Substitutions in a minibinder against a lactoylglutathione lyase family enzyme

The target is a catechol 2,3-dioxygenase-like lactoylglutathione lyase family enzyme.

Target sequence: MDTASVRYFVHDVDSSVGFYTGHLGFEVAFRAAGGFAVLSRGPLRLLLSATGGSGGATRPAADGRRPGPGGWNRIQISVDDLDGVVDELRSAGADFRNEIVVGNGGRQILLDDPSGNPVELFEPAAR

Starting binder sequence: SFLDKINRIMSEKDFRNMISILAGGDPVLAKRVFDRIEQVGVKDDDEIHDVYLKVEKIAKELQ

Backbone model:
């Protein structure tokens, strides 16, 4: 089974692994010393790459921009009890970009990982 | 010199573990994958994630 992967740049791979596995239900598929891990959650494959390298995916763009965390494009994780998950994450010291937003398809909130990458927590409407 | 290049990128232990995982724990496939990535080689500026993607592609092609 071939699936697409999402790559997030992170400041510290080990602490990021702890965040995703400890709070968001990811499992470690592969981890290497020195700045790379592959996590999985169901069919989602998340690549965690350390920032600050000089080659490969960390090489600056032709215009000088450096790869890094941030932005608004994000993975979305469905949860059954958004209020409960948010309460647990706030108690653990996680940062959120907003408050819970109610929409036609359900409720959502935007979480930052330890490097400032966005993760959307989404609670689908019942039924 | 291939392993010398790998060691500049990642530990040999992590590299062999990477191959084992991507070969699904099949030692015959792992050997074939190792031989192929050694033949293909790695670039001086490859990082661990570049090696991972190369090994993954090779394992997929050989299975």
């Amino acid at each position: 089974m071939d699936t697409a992967s999402v790559r997030y740049f992170v400041h510290d791979v080990d602490s990021s692994v702890g965040f995703y596995t400890g709070h968001l239900g990811f499992e470690v598929a592969f981890r290497a010393a020195g700045g790379f891990a592959v996590l999985s959650r169901g069919p989602l494959r998340l690549l965690l790459s350390a920032t600050g390298g000089s080659g490969g995916a960390t090489r600056p763009a032709a215009d000088g921009r450096r790869p890094g965390p941030g932005g608004w494009n994000r993975i979305q994780i469905s949860v059954d009890d958004l209020d409960g998950v948010v309460d647990e994450l706030r108690s653990a010291g996680a940062d959120f970009r907003n408050e819970i937003v109610v929409g036609n398809g359900g409720r959502q909130i935007l979480l930052d990982d330890p490097s400032g990458n966005p993760v959307e927590l989404f609670e689908p409407a019942a039924r | 010199s291939f392993l010398d290049k790998i060691n500049r990128i990642m530990s040999e232990k992590d590299f062999r573990n990477m191959i084992s995982i991507l070969a699904g724990g099949d030692p015959v496939l792992a050997k074939r994958v190792f031989d192929r990535i050694e033949q293909v080689g790695v670039k001086d500026d490859d990082e661990i994630h570049d090696v991972y993607l190369k090994v993954e592609k090779i394992a997929k092609e050989l299975q």

All structures and binding outcomes described here are computed predictions, not measurements.

What does D50Q, in the binder's fourth helix, do to the starting design? Predicted binding is essentially unchanged. D50 only grazes target G56 and A57, and glutamine makes no lasting contact, so this charge seems to matter little. Binder M10 gains a contact with target F30, but the starting design remains the current lead.

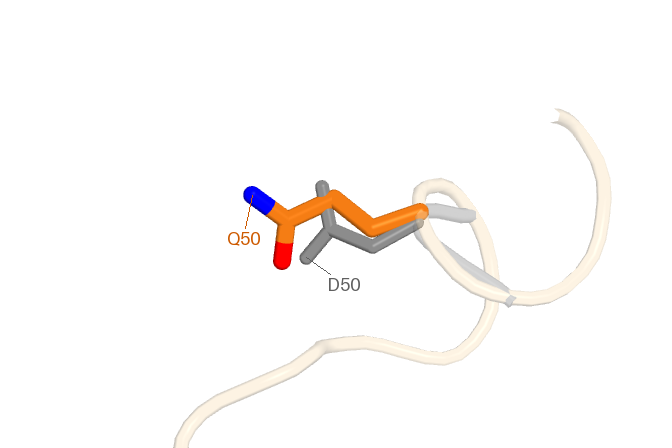
D50Q, with the old side chain gray and the new one orange; target residues, blue in close-ups, are too distant to appear here. In every panel, a dashed line is a polar contact in that particular model; only those that persist from model to model count as bonds in the text.

How does a variant fare with E47Y in a loop and Y52V and L53Q in helix 4? It is a far poorer predicted binder, with no reliable placement on the target. Binder E47 had hydrogen-bonded to target G55 and T58, Y52 had rested against target F30, F36 and V38, and L53 had only brushed target R7. Losing the acid or the aromatic ring could each be responsible.

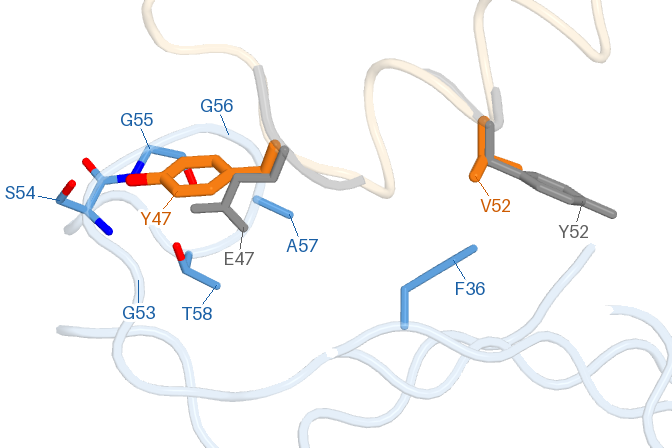
E47Y and Y52V overlaid on the earlier pose, near target F36 and G53 through T58.

What follows from R16K in helix 2 together with E47D? The predicted effect is neutral, and neither substitution is kept. Binder position 16 makes no steady contact either way. The shorter D47 trades glutamate's hydrogen bonds for one to the target's A57 backbone and a salt bridge with target R7, apparently an even exchange.

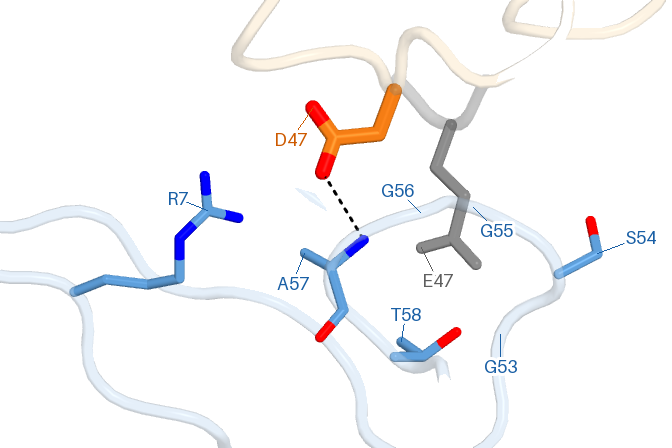
E47D beside target R7 and G53 through T58.

What happens with H49T in helix 4? The predicted effect is positive, and this variant becomes the current lead. Threonine keeps histidine's hydrogen bond to target R7 and its packing against F36, while giving up target G56 and A57. Elsewhere, binder M10 gains target F30 and binder I48 loses target A32. These contacts do not readily explain the gain.

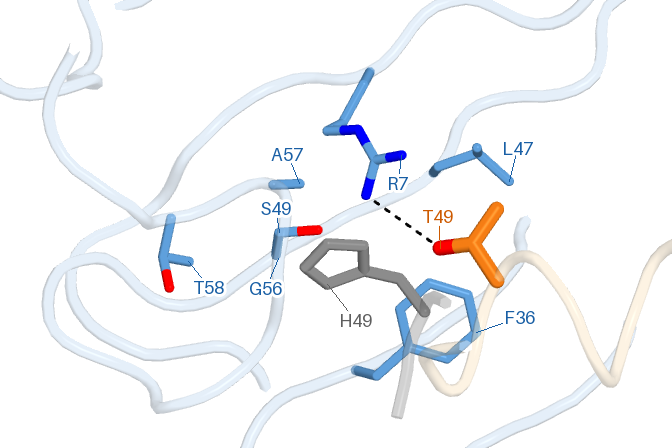
H49T among target R7, F36, G56 and A57.

How does the current lead respond to E47L, T49K and Y52R together? The variant is expected to be a much weaker binder, and no dependable complex emerges. The replaced residues had contacted target G55 and A57, R7 and F36, and F30 and V38, respectively. Removing an acid and adding positive charges plausibly suits this surface of arginines and hydrophobic residues badly, though no single substitution can be blamed.

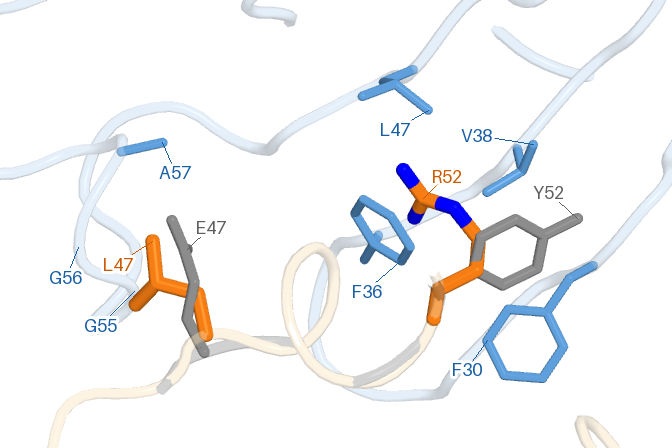
Y52R and E47L overlaid on the earlier pose, near target F30, V38, G55 and A57.

What is the effect of pairing T49Y with Y52W? The variant is a better predicted binder and takes over as the current lead. Binder Y49 gives up the hydrogen bond to target R7 but lies across the target's strand residues F36, V38, R45 and L47, hydrogen-bonding to R45. Binder W52 keeps target F30 and V38 and adds A29. The broad reach of Y49 is suggestive, but this variant cannot separate the two substitutions.

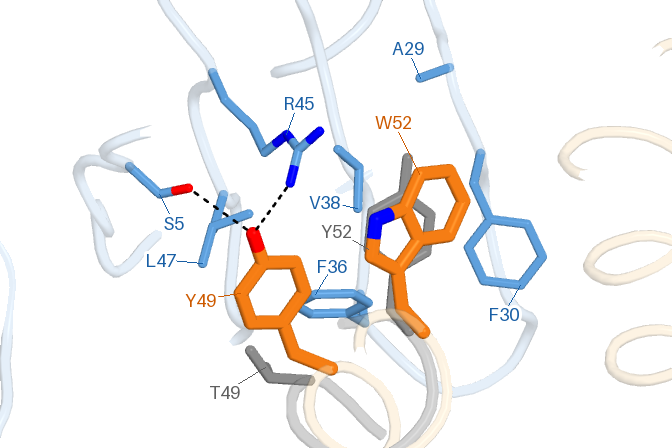
T49Y and Y52W against target A29, F30, F36, V38, R45 and L47.

Where do I21H in helix 2 and L53K in helix 4 leave the design? It is inferior by the score, so both are dropped. Binder I21 had packed against target F30, whereas histidine contacts target A29 and hydrogen-bonds to its backbone. K53 loses leucine's faint contact with target R45. The cost may come from uncovering F30 or from bringing a positive charge near that arginine.

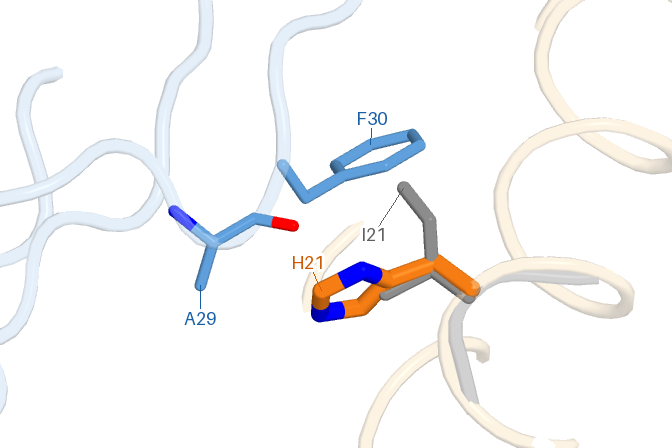
I21H next to target A29 and F30.

What comes of combining L22F in helix 2, D46F in a loop and W52Y? The predicted effect is strongly positive, and all three pass into the current lead. Binder positions 22 and 46 have no stable target contact before or after. The restored Y52 keeps target F30 and V38 and lets go of A29. The contacts alone do not account for so large a gain.

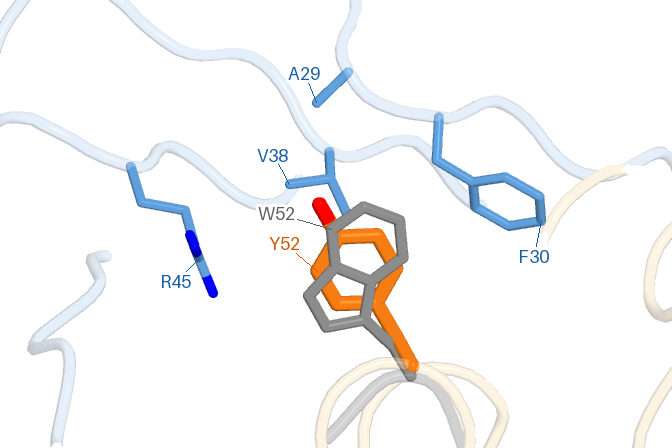
W52Y with target A29, F30, V38 and R45.

How do the loop substitution M10I and Y49W perform together? This variant is a poorer predicted binder and is set aside. Binder I10 touches target F30 as methionine did. W49 covers the same target residues as tyrosine but lacks its hydrogen bond to target R45. That loss is a plausible cause, although M10I may contribute.

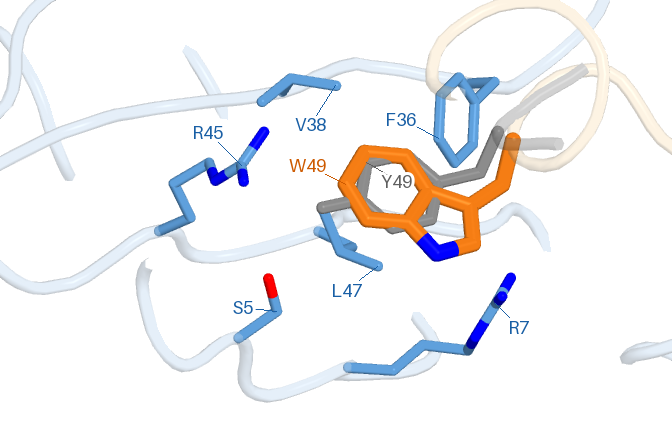
Y49W among target F36, V38, R45 and L47.

What if E47W is joined by E56L in helix 4? The predicted effect is strongly negative, and the binder's position becomes uncertain. In the current lead, binder E47 forms a salt bridge with target R7, and binder E56 forms one with target R45. Neither hydrophobic replacement can make such a charge pair, which probably explains the result.

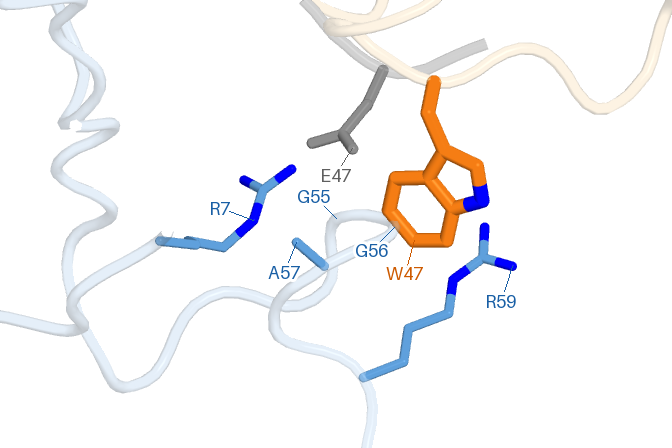
E47W overlaid on the earlier pose, near target R7, G55, G56, A57 and R59.

What does Y49T do on its own? The variant is far inferior by the score. Threonine recovers its hydrogen bond to target R7 but loses the packing against target F36, V38, R45 and L47, along with the hydrogen bond to R45. This isolates the value of binder Y49 and suggests that it drove the earlier gain from T49Y with Y52W.

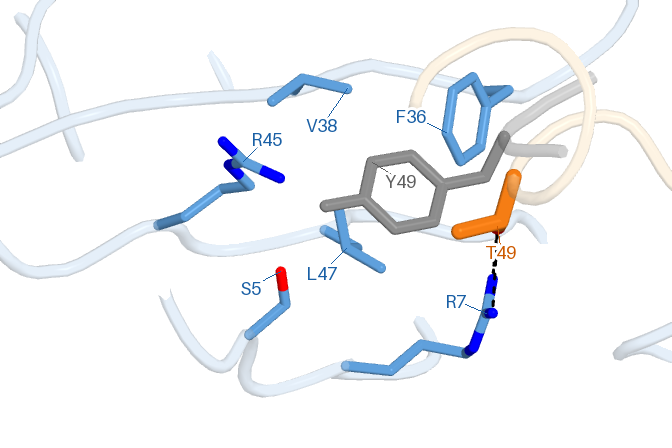
Y49T with target R7, F36, V38, R45 and L47.

And how does Y49L compare with the current lead? It is expected to be a weaker binder. Leucine holds on to target F36 and L47 but does not reach V38 or R45. The penalty is smaller than with threonine, consistent with partial hydrophobic coverage supplying some of what tyrosine offers.

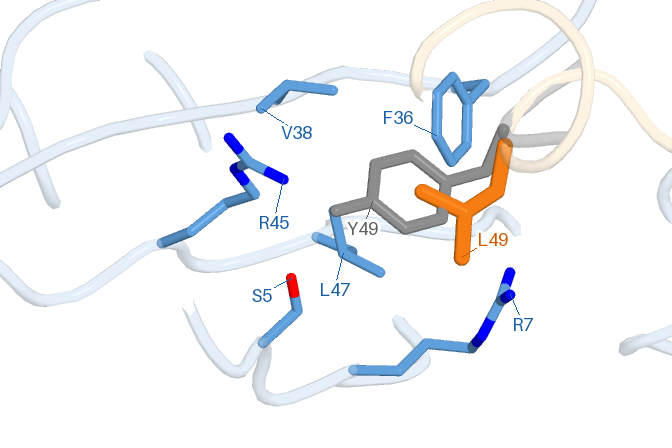
Y49L beside target F36, V38, R45 and L47.

What is the result of E56D? The variant is a much poorer predicted binder. Aspartate keeps the charge but is one methylene shorter, and the salt bridge to target R45 dwindles to a glancing contact. A new hydrogen bond from binder Y49 to target S5 does not compensate. Charge alone appears insufficient at binder position 56 without the length to deliver it.

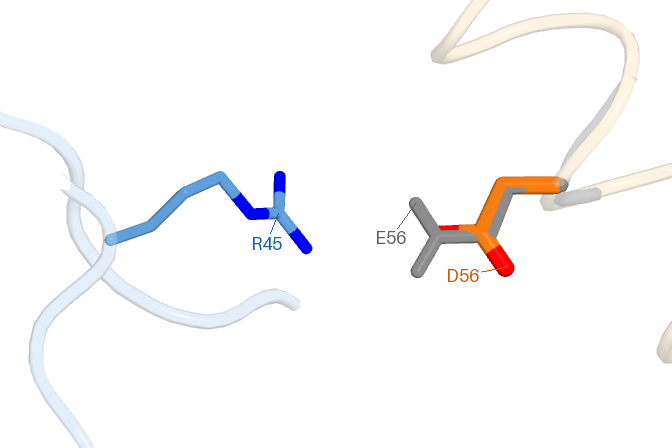
E56D and target R45.

How does a variant carrying D14W in helix 2, E47Y and Y49F turn out? By the score it is far inferior, and it has no trustworthy bound arrangement. Binder D14 had touched target A32 and hydrogen-bonded to the A33 backbone, E47 had paired with target R7, and Y49 had hydrogen-bonded to target R45. Both carboxylates and the Y49 hydroxyl go at once, so their separate costs are unknown.

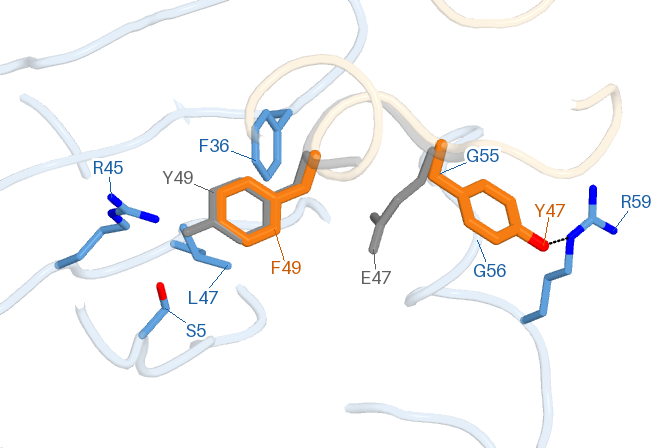
Y49F and E47Y near target F36, R45, L47, G55 and G56.

What about D14L with I48M in helix 4? A much weaker binder is expected. Binder L14 packs against target F30 and A32, and M48 adds both to isoleucine's contact with target F36. However, the hydrogen bond to the target's A33 backbone disappears, and binder M10 loses target F30. The added hydrophobic contact seemingly fails to repay those losses, though either substitution could be at fault.

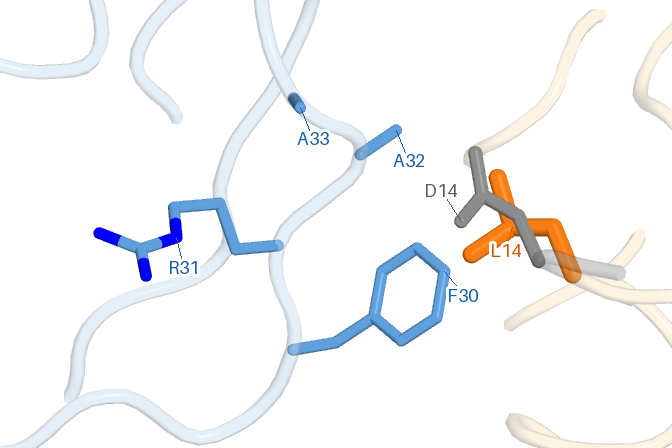
D14L alongside target F30, R31, A32 and A33.

What happens when Y52W is made alone? Its predicted effect is large and negative. Tryptophan keeps target F30 and V38 and adds R45, so lost packing is no explanation. The bulkier ring may disturb that arginine, which binder Y49 and E56 both engage. The result suggests that W52Y contributed to the large gain it shared with L22F and D46F.

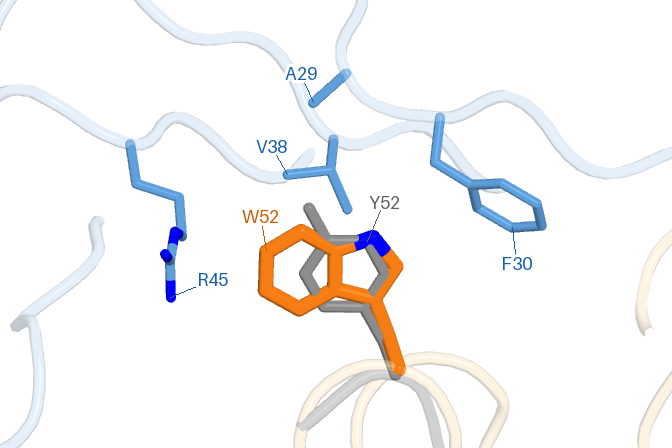
Y52W against target A29, F30, V38 and R45.

How do E47D, I48V and Y49W fare as a set? They yield a poorer predicted binder, and the current lead stands. Here binder D47 loses the salt bridge to target R7 and instead contacts target G55 and the G56 backbone. V48 still touches target F36, while W49 again lacks the hydrogen bond to target R45. Either lost polar interaction could account for the decline.

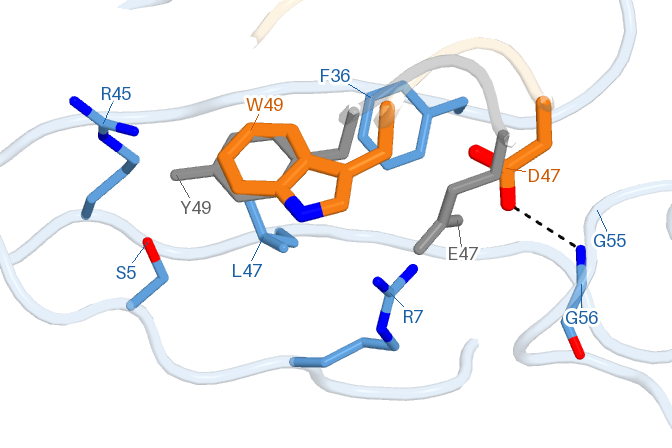
Y49W and E47D with target R7, F36, R45, L47, G55 and G56.

The best design overall carries L22F, D46F and H49Y relative to the start, and it is a far better predicted binder with a confidently modelled interface.

Final binder sequence: SFLDKINRIMSEKDFRNMISIFAGGDPVLAKRVFDRIEQVGVKDDFEIYDVYLKVEKIAKELQ

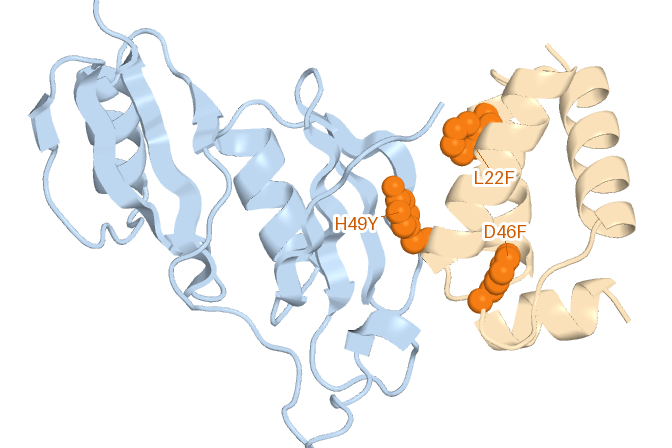
The whole final complex, with the target pale blue, the binder pale orange and side chains that differ from the start as orange spheres.

The predictions favor a binder that covers the target's hydrophobic strand residues F30, F36, V38 and L47 while pairing acids with its R7 and R45. Tyrosine is preferred at binder position 49, where it combines broad packing with a hydrogen bond, and at 52, where it covers target F30 and V38. Binder position 56 appears to need glutamate's reach to target R45. Acids are also favored at binder 47, facing target R7, and at 14, by the target's A33 backbone, though that evidence comes from combined substitutions. Binder M10, M18 and I48 complete the hydrophobic contact, while any benefit from F22 and F46 remains unresolved.

The predictions argue against smaller side chains at binder 49, tryptophan at 52, aspartate at 56, and combinations that replace the interface acids with hydrophobic residues or add positive charge near the target's arginines.